# Designing a minibinder against a putative ABC transporter ATP-binding protein

The target is a putative ABC transporter ATP-binding protein from Intrasporangiaceae.

Target sequence: MAGALDTPADAGSPPPSATDPGARIALRDISARWSPERPLALDPLDLDLPVGEHLAIVGPNGSGKSTLLAVLARHLDPETGSYAIGEADALSTDLAATRRHYAVVDDTPHIFASTLRENLRFAAPGGNDAGDPRSAGVAVPDDELRDALRLAGLGEWLAGLPDGLDTRLGTGGRGISGGERARLGLARALVSGRPAILLDEPVAHLDSATAREVINDLVQASSTRTLVMVSHRDDGRDGFQHTVSLESPTRSV

Starting binder sequence: MEEGRKEIESMIKFLWELYEDFEDESQAVLMHLKMTNPEAYKEFKPKAFEIYNAFHDILMALEELAR

The two are predicted to dock like this:
């Protein structure tokens, strides 16, 4: 039996640190299209997002907001330009490693037919302890899950659940509102431990008052973590140090 | 007993890595469909979620056995 992976177990450790802020994100002359036969979906742009800072990408539908987010997430290769994460050229770095720099939360986060605890734990695949055979999120303590829910604005909601973290969700479980679903996606992203969070229309299905609450709570919960939010709505941009306003790509004449 | 636990733990690691690869690729495909073929996006997103549920179910069952 070679290759002993049994590093000595650390003595009881403090909660996972919020001092893992990720890396600076830099785009230069980035443009993109979804296929060679389609026009540009994103006109060339520059972006410099310092570590731990928050970017709102706004603009009308069809302006390239989701395209920019897809480029960041390495779901779409840019046509031009360069993309750096810290010191690394993201476009020549291993694809999986670059993608896992981000926790991506879309407008209708997936909810497992399982307990609330497991819906959160499944997002934390042992990312802080490579080689942990229990990497499927089982190691994340309940107090960390409760903290993530509180930071996502679900603390009072959790306190009102008779079964707490054992509450069943998804098919056959307790129904959740659009606001609760959006906040659960955020909580899951917080539990993931990934350096940056990408939010694709996180409040698209919410009324304006709920949307502002969710965005305000998100900004507070991510105060030390890099955050990129795509939204066609203008609600709640106050907590974002950077705003990129996109317009429909320039037509070729 | 201990050897049975090792086999279960090996399967958990394998399935978790496979799930992560599937999730990574499926999210990229779903983003493309969202932008290029919205009808296909609406059809295939819940199917991808069914597969995520299946990975979750088998991983949870194996973790219970390994306990």
């Amino acid at each position: 039996m070679a290759g002993a992976l049994d590093t000595p177990a650390d003595a009881g450790s403090p909660p996972p640190s919020a001092t893992d802020p990720g890396a600076r994100i830099a785009l230069r002359d980035i443009s993109a299209r979804w296929s060679p036969e389609r026009p540009l979906a994103l006109d060339p742009l520059d972006l410099d997002l310092p570590v731990g800072e928050h970017l709102a990408i706004v603009g009308p539908n069809g302006s390239g907001k989701s395209t920019l987010l897809a480029v960041l997430a390495r779901h779409l290769d840019p046509e031009t330009g360069s993309y750096a994460i810290g010191e690394a050229d993201a476009l020549s770095t291993d694809l999986a490693a670059t993608r896992r720099h981000y926790a991506v939360v879309d407008d209708t986060p997936h909810i497992f037919a399982s307990t609330l605890r497991e819906n959160l734990r499944f997002a934390a695949p042992g990312g802080n302890d490579a080689g942990d055979p229990r990497s499927a999120g089982v190691a994340v303590p309940d107090d960390e899950l409760r903290d993530a829910l509180r930071l996502a604005g679900l603390g009072e909601w959790l306190a009102g659940l008779p079964d707490g973290l054992d509450t069943r969700l998804g098919t056959g479980g307790r129904g959740i509102s659009g606001g609760e679903r959006a906040r659960l996606g955020l909580a899951r992203a917080l539990v993931s431990g990934r350096p940056a969070i990408l939010l694709d229309e996180p409040v698209a299905h919410l009324d304006s008052a709920t949307a502002r609450e969710v965005i305000n709570d998100l900004v507070q919960a991510s105060s030390t973590r890099t955050l990129v939010m795509v939204s066609h709505r203008d609600d709640g941009r106050d907590g974002f140090q950077h705003t990129v306003s996109l317009e429909s790509p320039t037509r070729s004449v | 007993m201990e050897e049975g636990r090792k086999e279960i733990e090996s399967m958990i690691k394998f399935l978790w890595e496979l799930y992560e690869d599937f999730e990574d690729e499926s999210q990229a495909v779903l983003m493309h469909l969202k932008m290029t073929n919205p009808e296909a996006y609406k059809e295939f997103k819940p199917k991808a979620f069914e597969i995520y549920n299946a990975f979750h179910d088998i991983l949870m069952a194996l973790e219970e056995l390994a306990r």

The structures and binding effects described here, however plausible, are computed predictions rather than measurements.

## 1. L18N/E20H

In the binder's first helix, Leu18 has no lasting target contact, while Glu20 forms a salt bridge with target Arg100.

What L18N/E20H produces is tighter predicted binding, and this candidate becomes the reference. The binder shifts, and His20 hydrogen-bonds to the target backbone at Phe122 and Ala124. Binder Trp16 gains contacts with target Arg121 and Ala124, and Tyr19 with target Phe112, although Asp24 loses its bridge to target Arg100. The new fit probably outweighs the lost charge pairs, but neither substitution is tested alone.

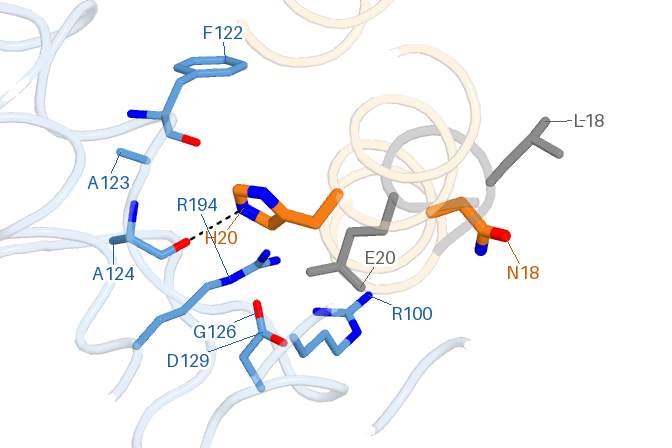
E20H and L18N with target Arg100, Phe122 and Ala124; old side chains are gray, new ones orange and target residues blue. Only one of the repeated predictions is pictured each time, with dashes for its possible hydrogen bonds; only those that persist from model to model count as bonds in the text.

## 2. Y19W/A28L/N53D

Binder Tyr19 rests against target Phe112 and Phe122, Ala28 touches target His75, and Asn53, in the second helix, hydrogen-bonds to target His110.

Basically, Y19W/A28L/N53D pushes predicted binding downward, so the reference stays. The new residues keep those partners, and Trp19 bonds to the backbone of target Phe122. However, binder Trp16, His20 and Gln27 lose hydrogen bonds to the target backbone, suggesting that added bulk disturbs the fit.

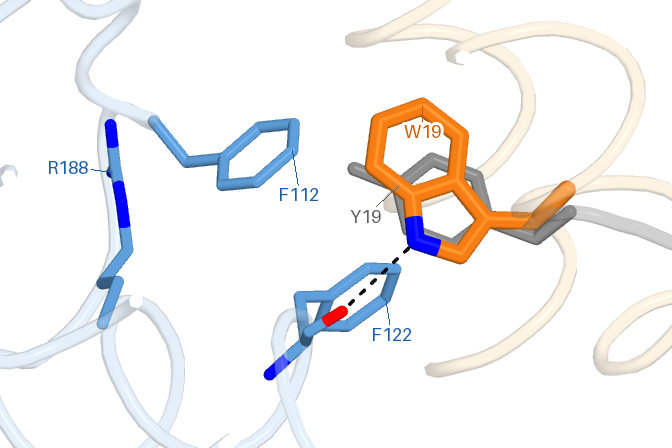
Y19W with target Phe112, Phe122 and Arg188.

## 3. Q27E/N53D

Binder Gln27 hydrogen-bonds to the backbone of target Val104, and Asn53 to target His110.

For this candidate, we'd expect binding on par with that of the reference, which is kept. Asp53 preserves its bond, while Glu27 merely grazes target His75. The bond to target Val104 appears dispensable.

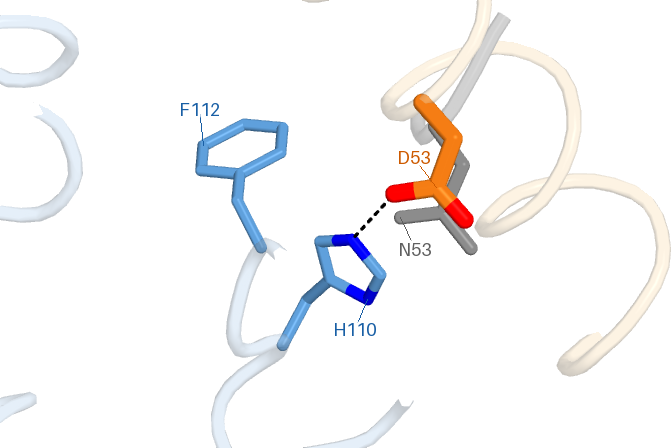
N53D with target His110 and Phe112.

## 4. W16A/Y19W/E63L

Binder Trp16 lies against target Arg121, Phe122 and Val138 and bonds to the backbone of Ala124. Binder Tyr19 contacts target Phe112 and Phe122, and Glu63 pairs with target Arg121.

What these substitutions produce is weaker modelled binding, and they are dropped. Ala16 hardly reaches the target, Trp19 no longer covers target Phe112, and uncharged Leu63 cannot form the salt bridge. Any of these losses could contribute.

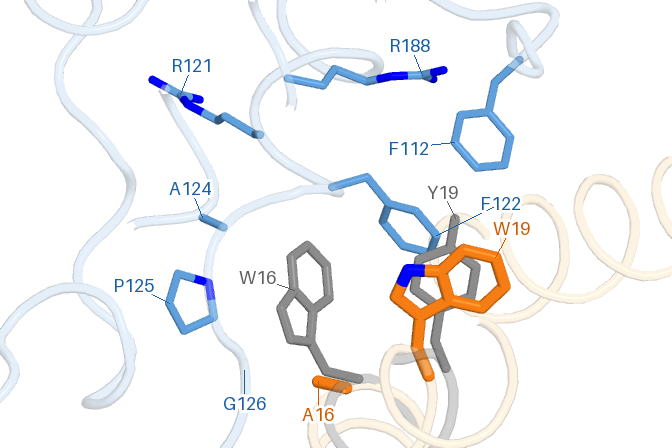
W16A and Y19W with target Phe112, Arg121, Phe122 and Ala124.

## 5. D21E/E23D

Binder Asp21 and Glu23 form salt bridges with target Arg100 and Arg188, respectively.

Basically, D21E/E23D leaves predicted binding where it is, and the reference stands. Both charges are conserved, yet with altered side-chain lengths both bridges disappear. They may be worth little in competition with water, or a new contact between binder Met60 and target Phe122 may compensate.

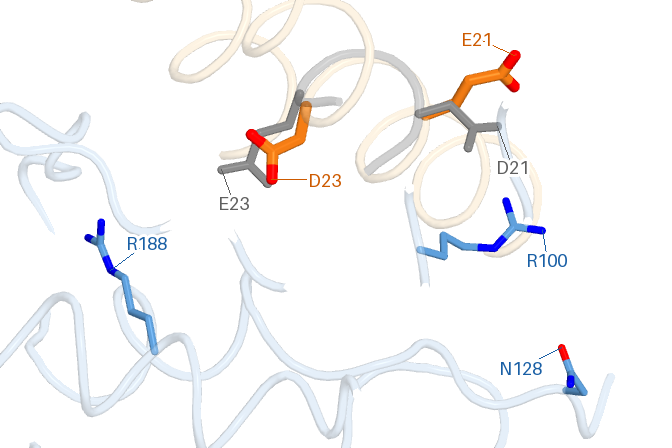
D21E and E23D with target Arg100 and Arg188.

## 6. H32G/F49L

Binder His32 leans on target Trp34, and Phe49 on target His110.

For H32G/F49L, we'd expect binding to match the reference's, so neither substitution is adopted. Gly32, lacking a side chain, only brushes target Trp34, while Leu49 still meets target His110. Neither binder position seems to require a ring.

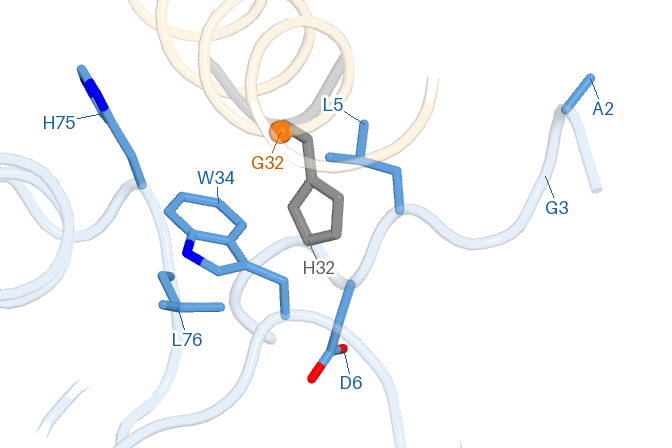
H32G with target Trp34, His75 and Leu76.

## 7. W16F/E17G/L59I

Binder Trp16 spans target Arg121, Phe122 and Val138 and bonds to the backbone of Ala124. Binder Glu17 skims target Arg100, Gly126 and Gly127, while Leu59 touches target Phe122.

What W16F/E17G/L59I produces is tighter computed binding, making it the new reference. Phe16 and Ile59 both sit against target Phe122, now joined by binder Met60, and Lys13 reaches target Ala136. Gly17 remains marginal. Smaller residues at 16 and 17 may let the hydrophobic side chains close around the target's ring, although the credit cannot be divided.

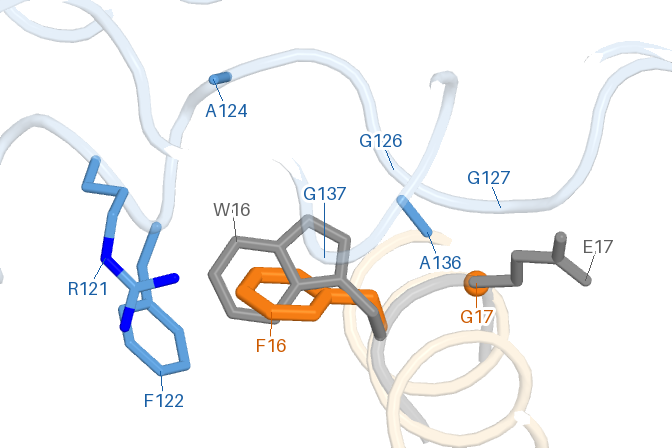
W16F and E17G with target Arg121, Phe122, Gly126 and Gly127.

## 8. E25D/M31T

Binder Glu25 pairs with target Arg99, and Met31 nestles among target Trp34, Ala70 and His75.

Basically, E25D/M31T pushes predicted binding neither up nor down, and is set aside. Asp25 keeps the salt bridge. Thr31 gives up target Ala70 but hydrogen-bonds to target His75, perhaps offsetting losses that include the bridge from binder Lys34 to target Asp200.

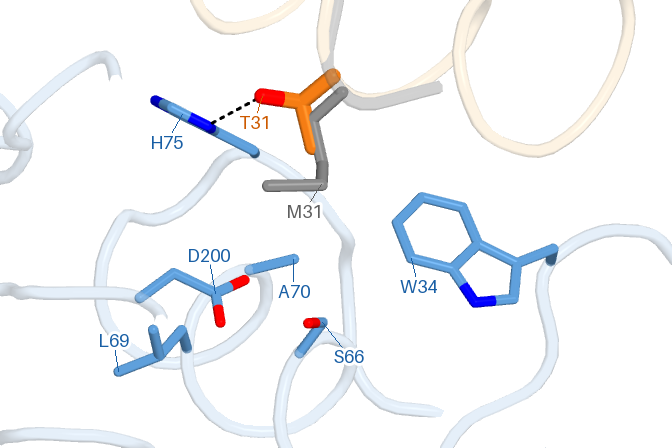
M31T with target Trp34, Ala70 and His75.

## 9. K13A/F14T

Binder Lys13 touches target Ala136, whereas Phe14 has no persistent partner on the target.

For this candidate, we'd expect binding much like that of the reference, which remains. Ala13 still reaches target Ala136, so that contact apparently needs neither lysine's length nor its charge. Binder Thr14 stays out of the interface.

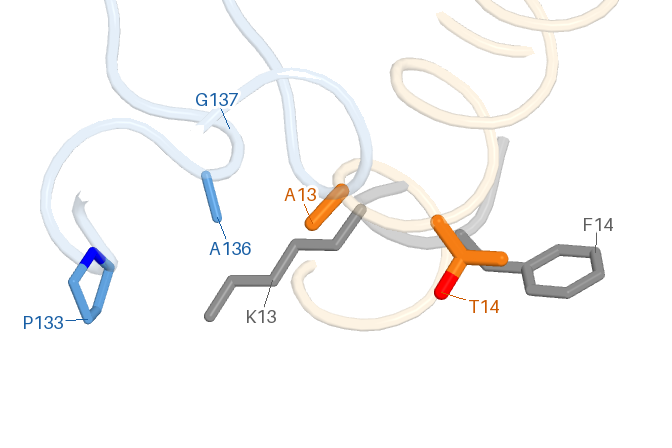
K13A and F14T with target Pro133, Ala136 and Gly137.

## 10. F16V/A28S

Binder Phe16 lies against target Phe122, and Ala28 against target His75.

What F16V/A28S produces is weaker predicted binding, so it is discarded. Val16 loses touch with target Phe122. Ser28 adds hydrogen bonds to target His75 and Arg99, but binder Lys34 and Lys45 lose their salt bridges. The missing aromatic contact is a likely cause, though the serine may share responsibility.

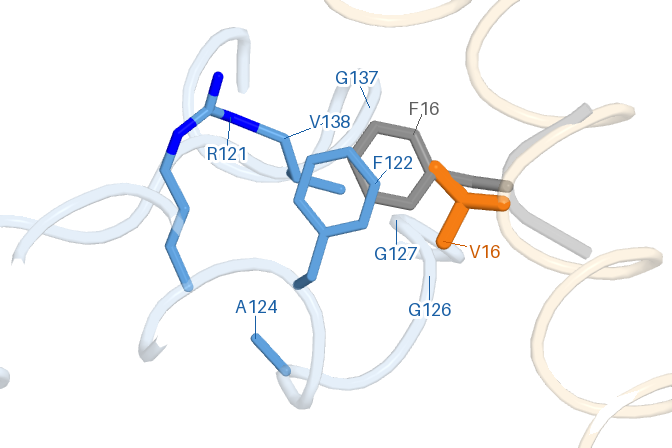
F16V with target Phe122, Ala124 and Gly126.

## 11. E9K/M60L

Binder Glu9 makes no stable target contact, while Met60 touches target Glu118 and Phe122.

Basically, E9K/M60L leaves modelled binding level, and the reference holds. Lys9 finds no partner and Leu60 retains methionine's, suggesting that either hydrophobic side chain serves there.

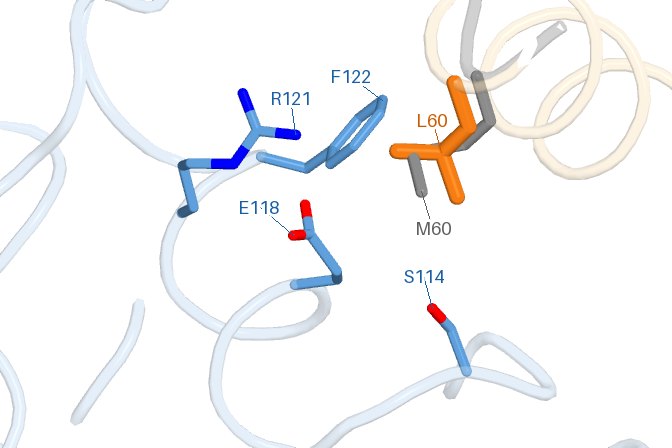
M60L with target Glu118 and Phe122.

## 12. E9K/H32Q

Binder Glu9 does not engage the target, while His32 contacts target Trp34 and bonds to the backbone of target His75.

For E9K/H32Q, we'd expect binding comparable to the reference's, and it is not carried forward. Gln32 keeps the packing but loses the hydrogen bond. A new backbone bond between binder Met35 and target Arg38 may make up the difference.

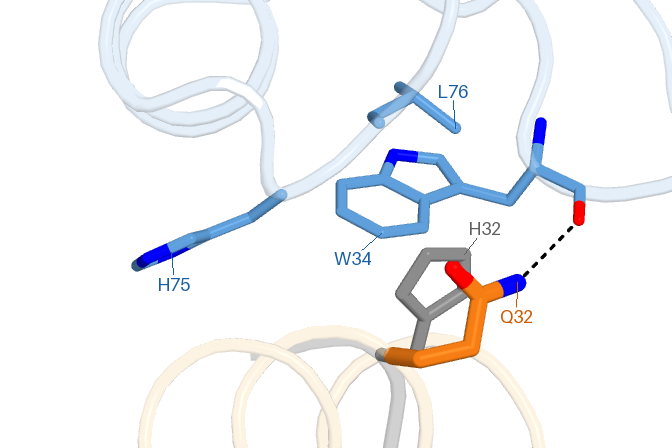
H32Q with target Trp34 and His75.

## 13. A28L/H56I

Binder Ala28 touches target His75. Binder His56 fits against target Phe112, Ser114 and Phe122, hydrogen-bonding to the serine.

What A28L/H56I produces is far weaker predicted binding, and the reference is retained. Ile56 keeps the aromatic neighbours, but its nonpolar side chain cannot bond to target Ser114. Leu28 extends to target Arg99, while binder Met31 loses target His75. Both the missing bond and crowding at position 28 are plausible causes, especially as A28L also appears in candidate 2.

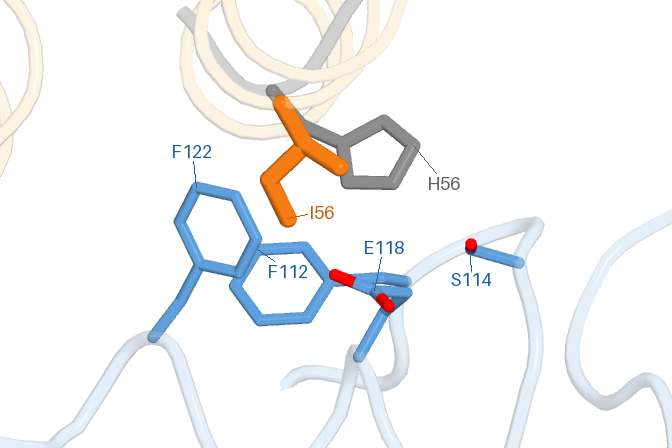
H56I with target Phe112, Ser114 and Phe122.

## 14. H20F/M31T/F49W

Binder His20 bonds to the target backbone at Phe122 and Ala124 and touches Pro125. Binder Met31 contacts target Trp34, Ala70 and His75, and Phe49 meets target His110.

Basically, these substitutions do not move computed binding, and none is kept. Phe20 lies against target Phe122 and Pro125, Thr31 bonds to target His75, and Trp49 stays on target His110. Packing, along with a restored bridge from binder Asp24 to target Arg100, may replace the histidine's hydrogen bonds.

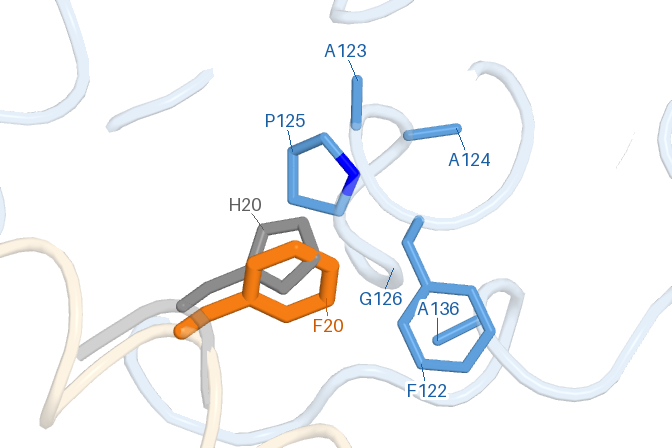
H20F with target Phe122, Ala124 and Pro125.

## 15. E25D/M31T/E39K

Binder Glu25 bridges to target Arg99, Met31 touches target Trp34, Ala70 and His75, and Glu39 has no regular target partner.

For this candidate, we'd expect binding on par with the reference's, so nothing is replaced. Asp25 and Thr31 behave as in candidate 8. Lys39 remains unengaged, which probably explains why the charge reversal is tolerated.

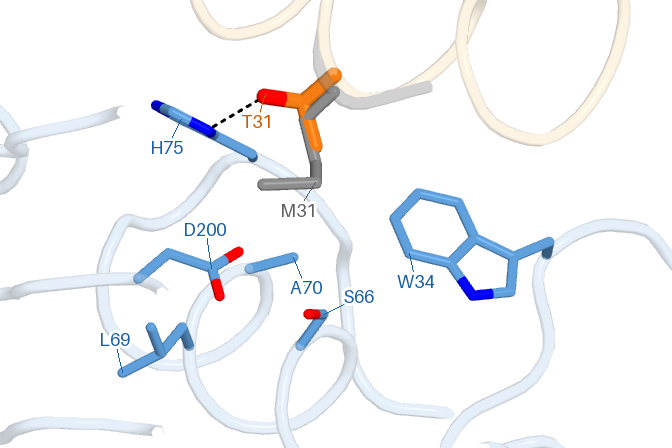
M31T with target Trp34, Ala70, His75 and Asp200.

## 16. Y19H/Y52S

Binder Tyr19 covers target Phe112 and Phe122, while Tyr52 covers target His110 and Phe112.

What Y19H/Y52S produces is weaker expected binding, and it is rejected. His19 keeps its partners, but Ser52 scarcely reaches its own, and binder Lys34 and Lys45 lose their salt bridges. Removing the ring at 52 is a likely cost, though it is not tested separately.

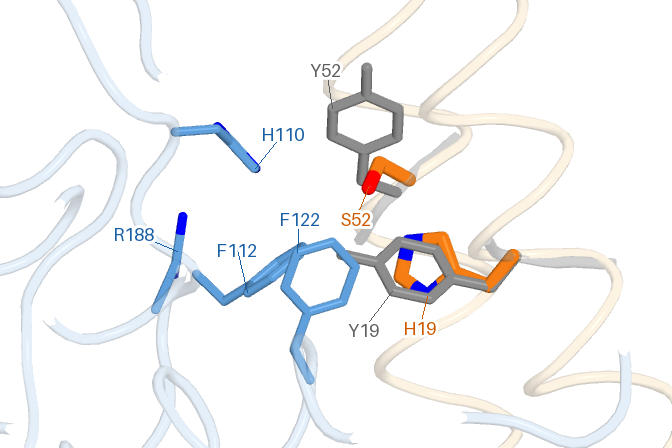
Y19H and Y52S with target His110, Phe112 and Phe122.

## What the target wants from a binder

The best design overall is candidate 7, which carries W16F/E17G/L18N/E20H/L59I and is predicted to bind far better than the starting design.

Final sequence: MEEGRKEIESMIKFLFGNYHDFEDESQAVLMHLKMTNPEAYKEFKPKAFEIYNAFHDIIMALEELAR

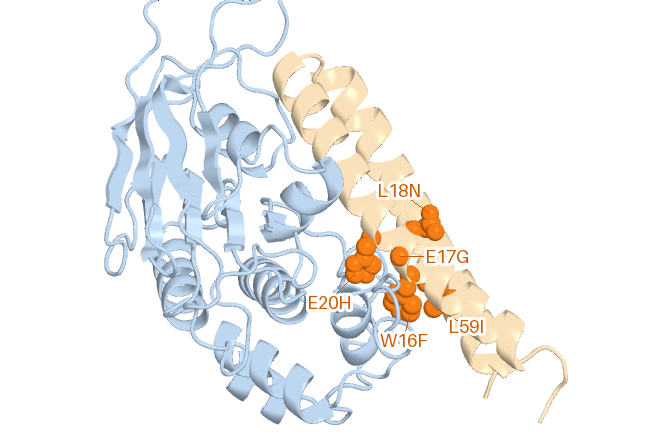
The final complex, with the target pale blue, the binder pale orange and side chains that differ from the start as orange spheres.

The predictions favor an aromatic and hydrophobic cluster around target His110, Phe112 and Phe122. The binder supplies it through Phe16, Tyr19 and Tyr52, supported by Ile59 and by methionine or leucine at 60. Binder His56 adds a hydrogen bond to target Ser114, while histidine or phenylalanine at 20 fits beside target Phe122 and Pro125. Alanine is the safest choice at binder position 28, against target His75.

Binder positions 31, 32 and 49 accept varied side chains, and several salt bridges can be lost with little predicted effect. Because the substitutions come in groups, individual preferences remain inferences. The predictions favor avoiding small residues at 16 and 52, tryptophan or histidine at 19, leucine or serine at 28, and a purely nonpolar side chain at 56.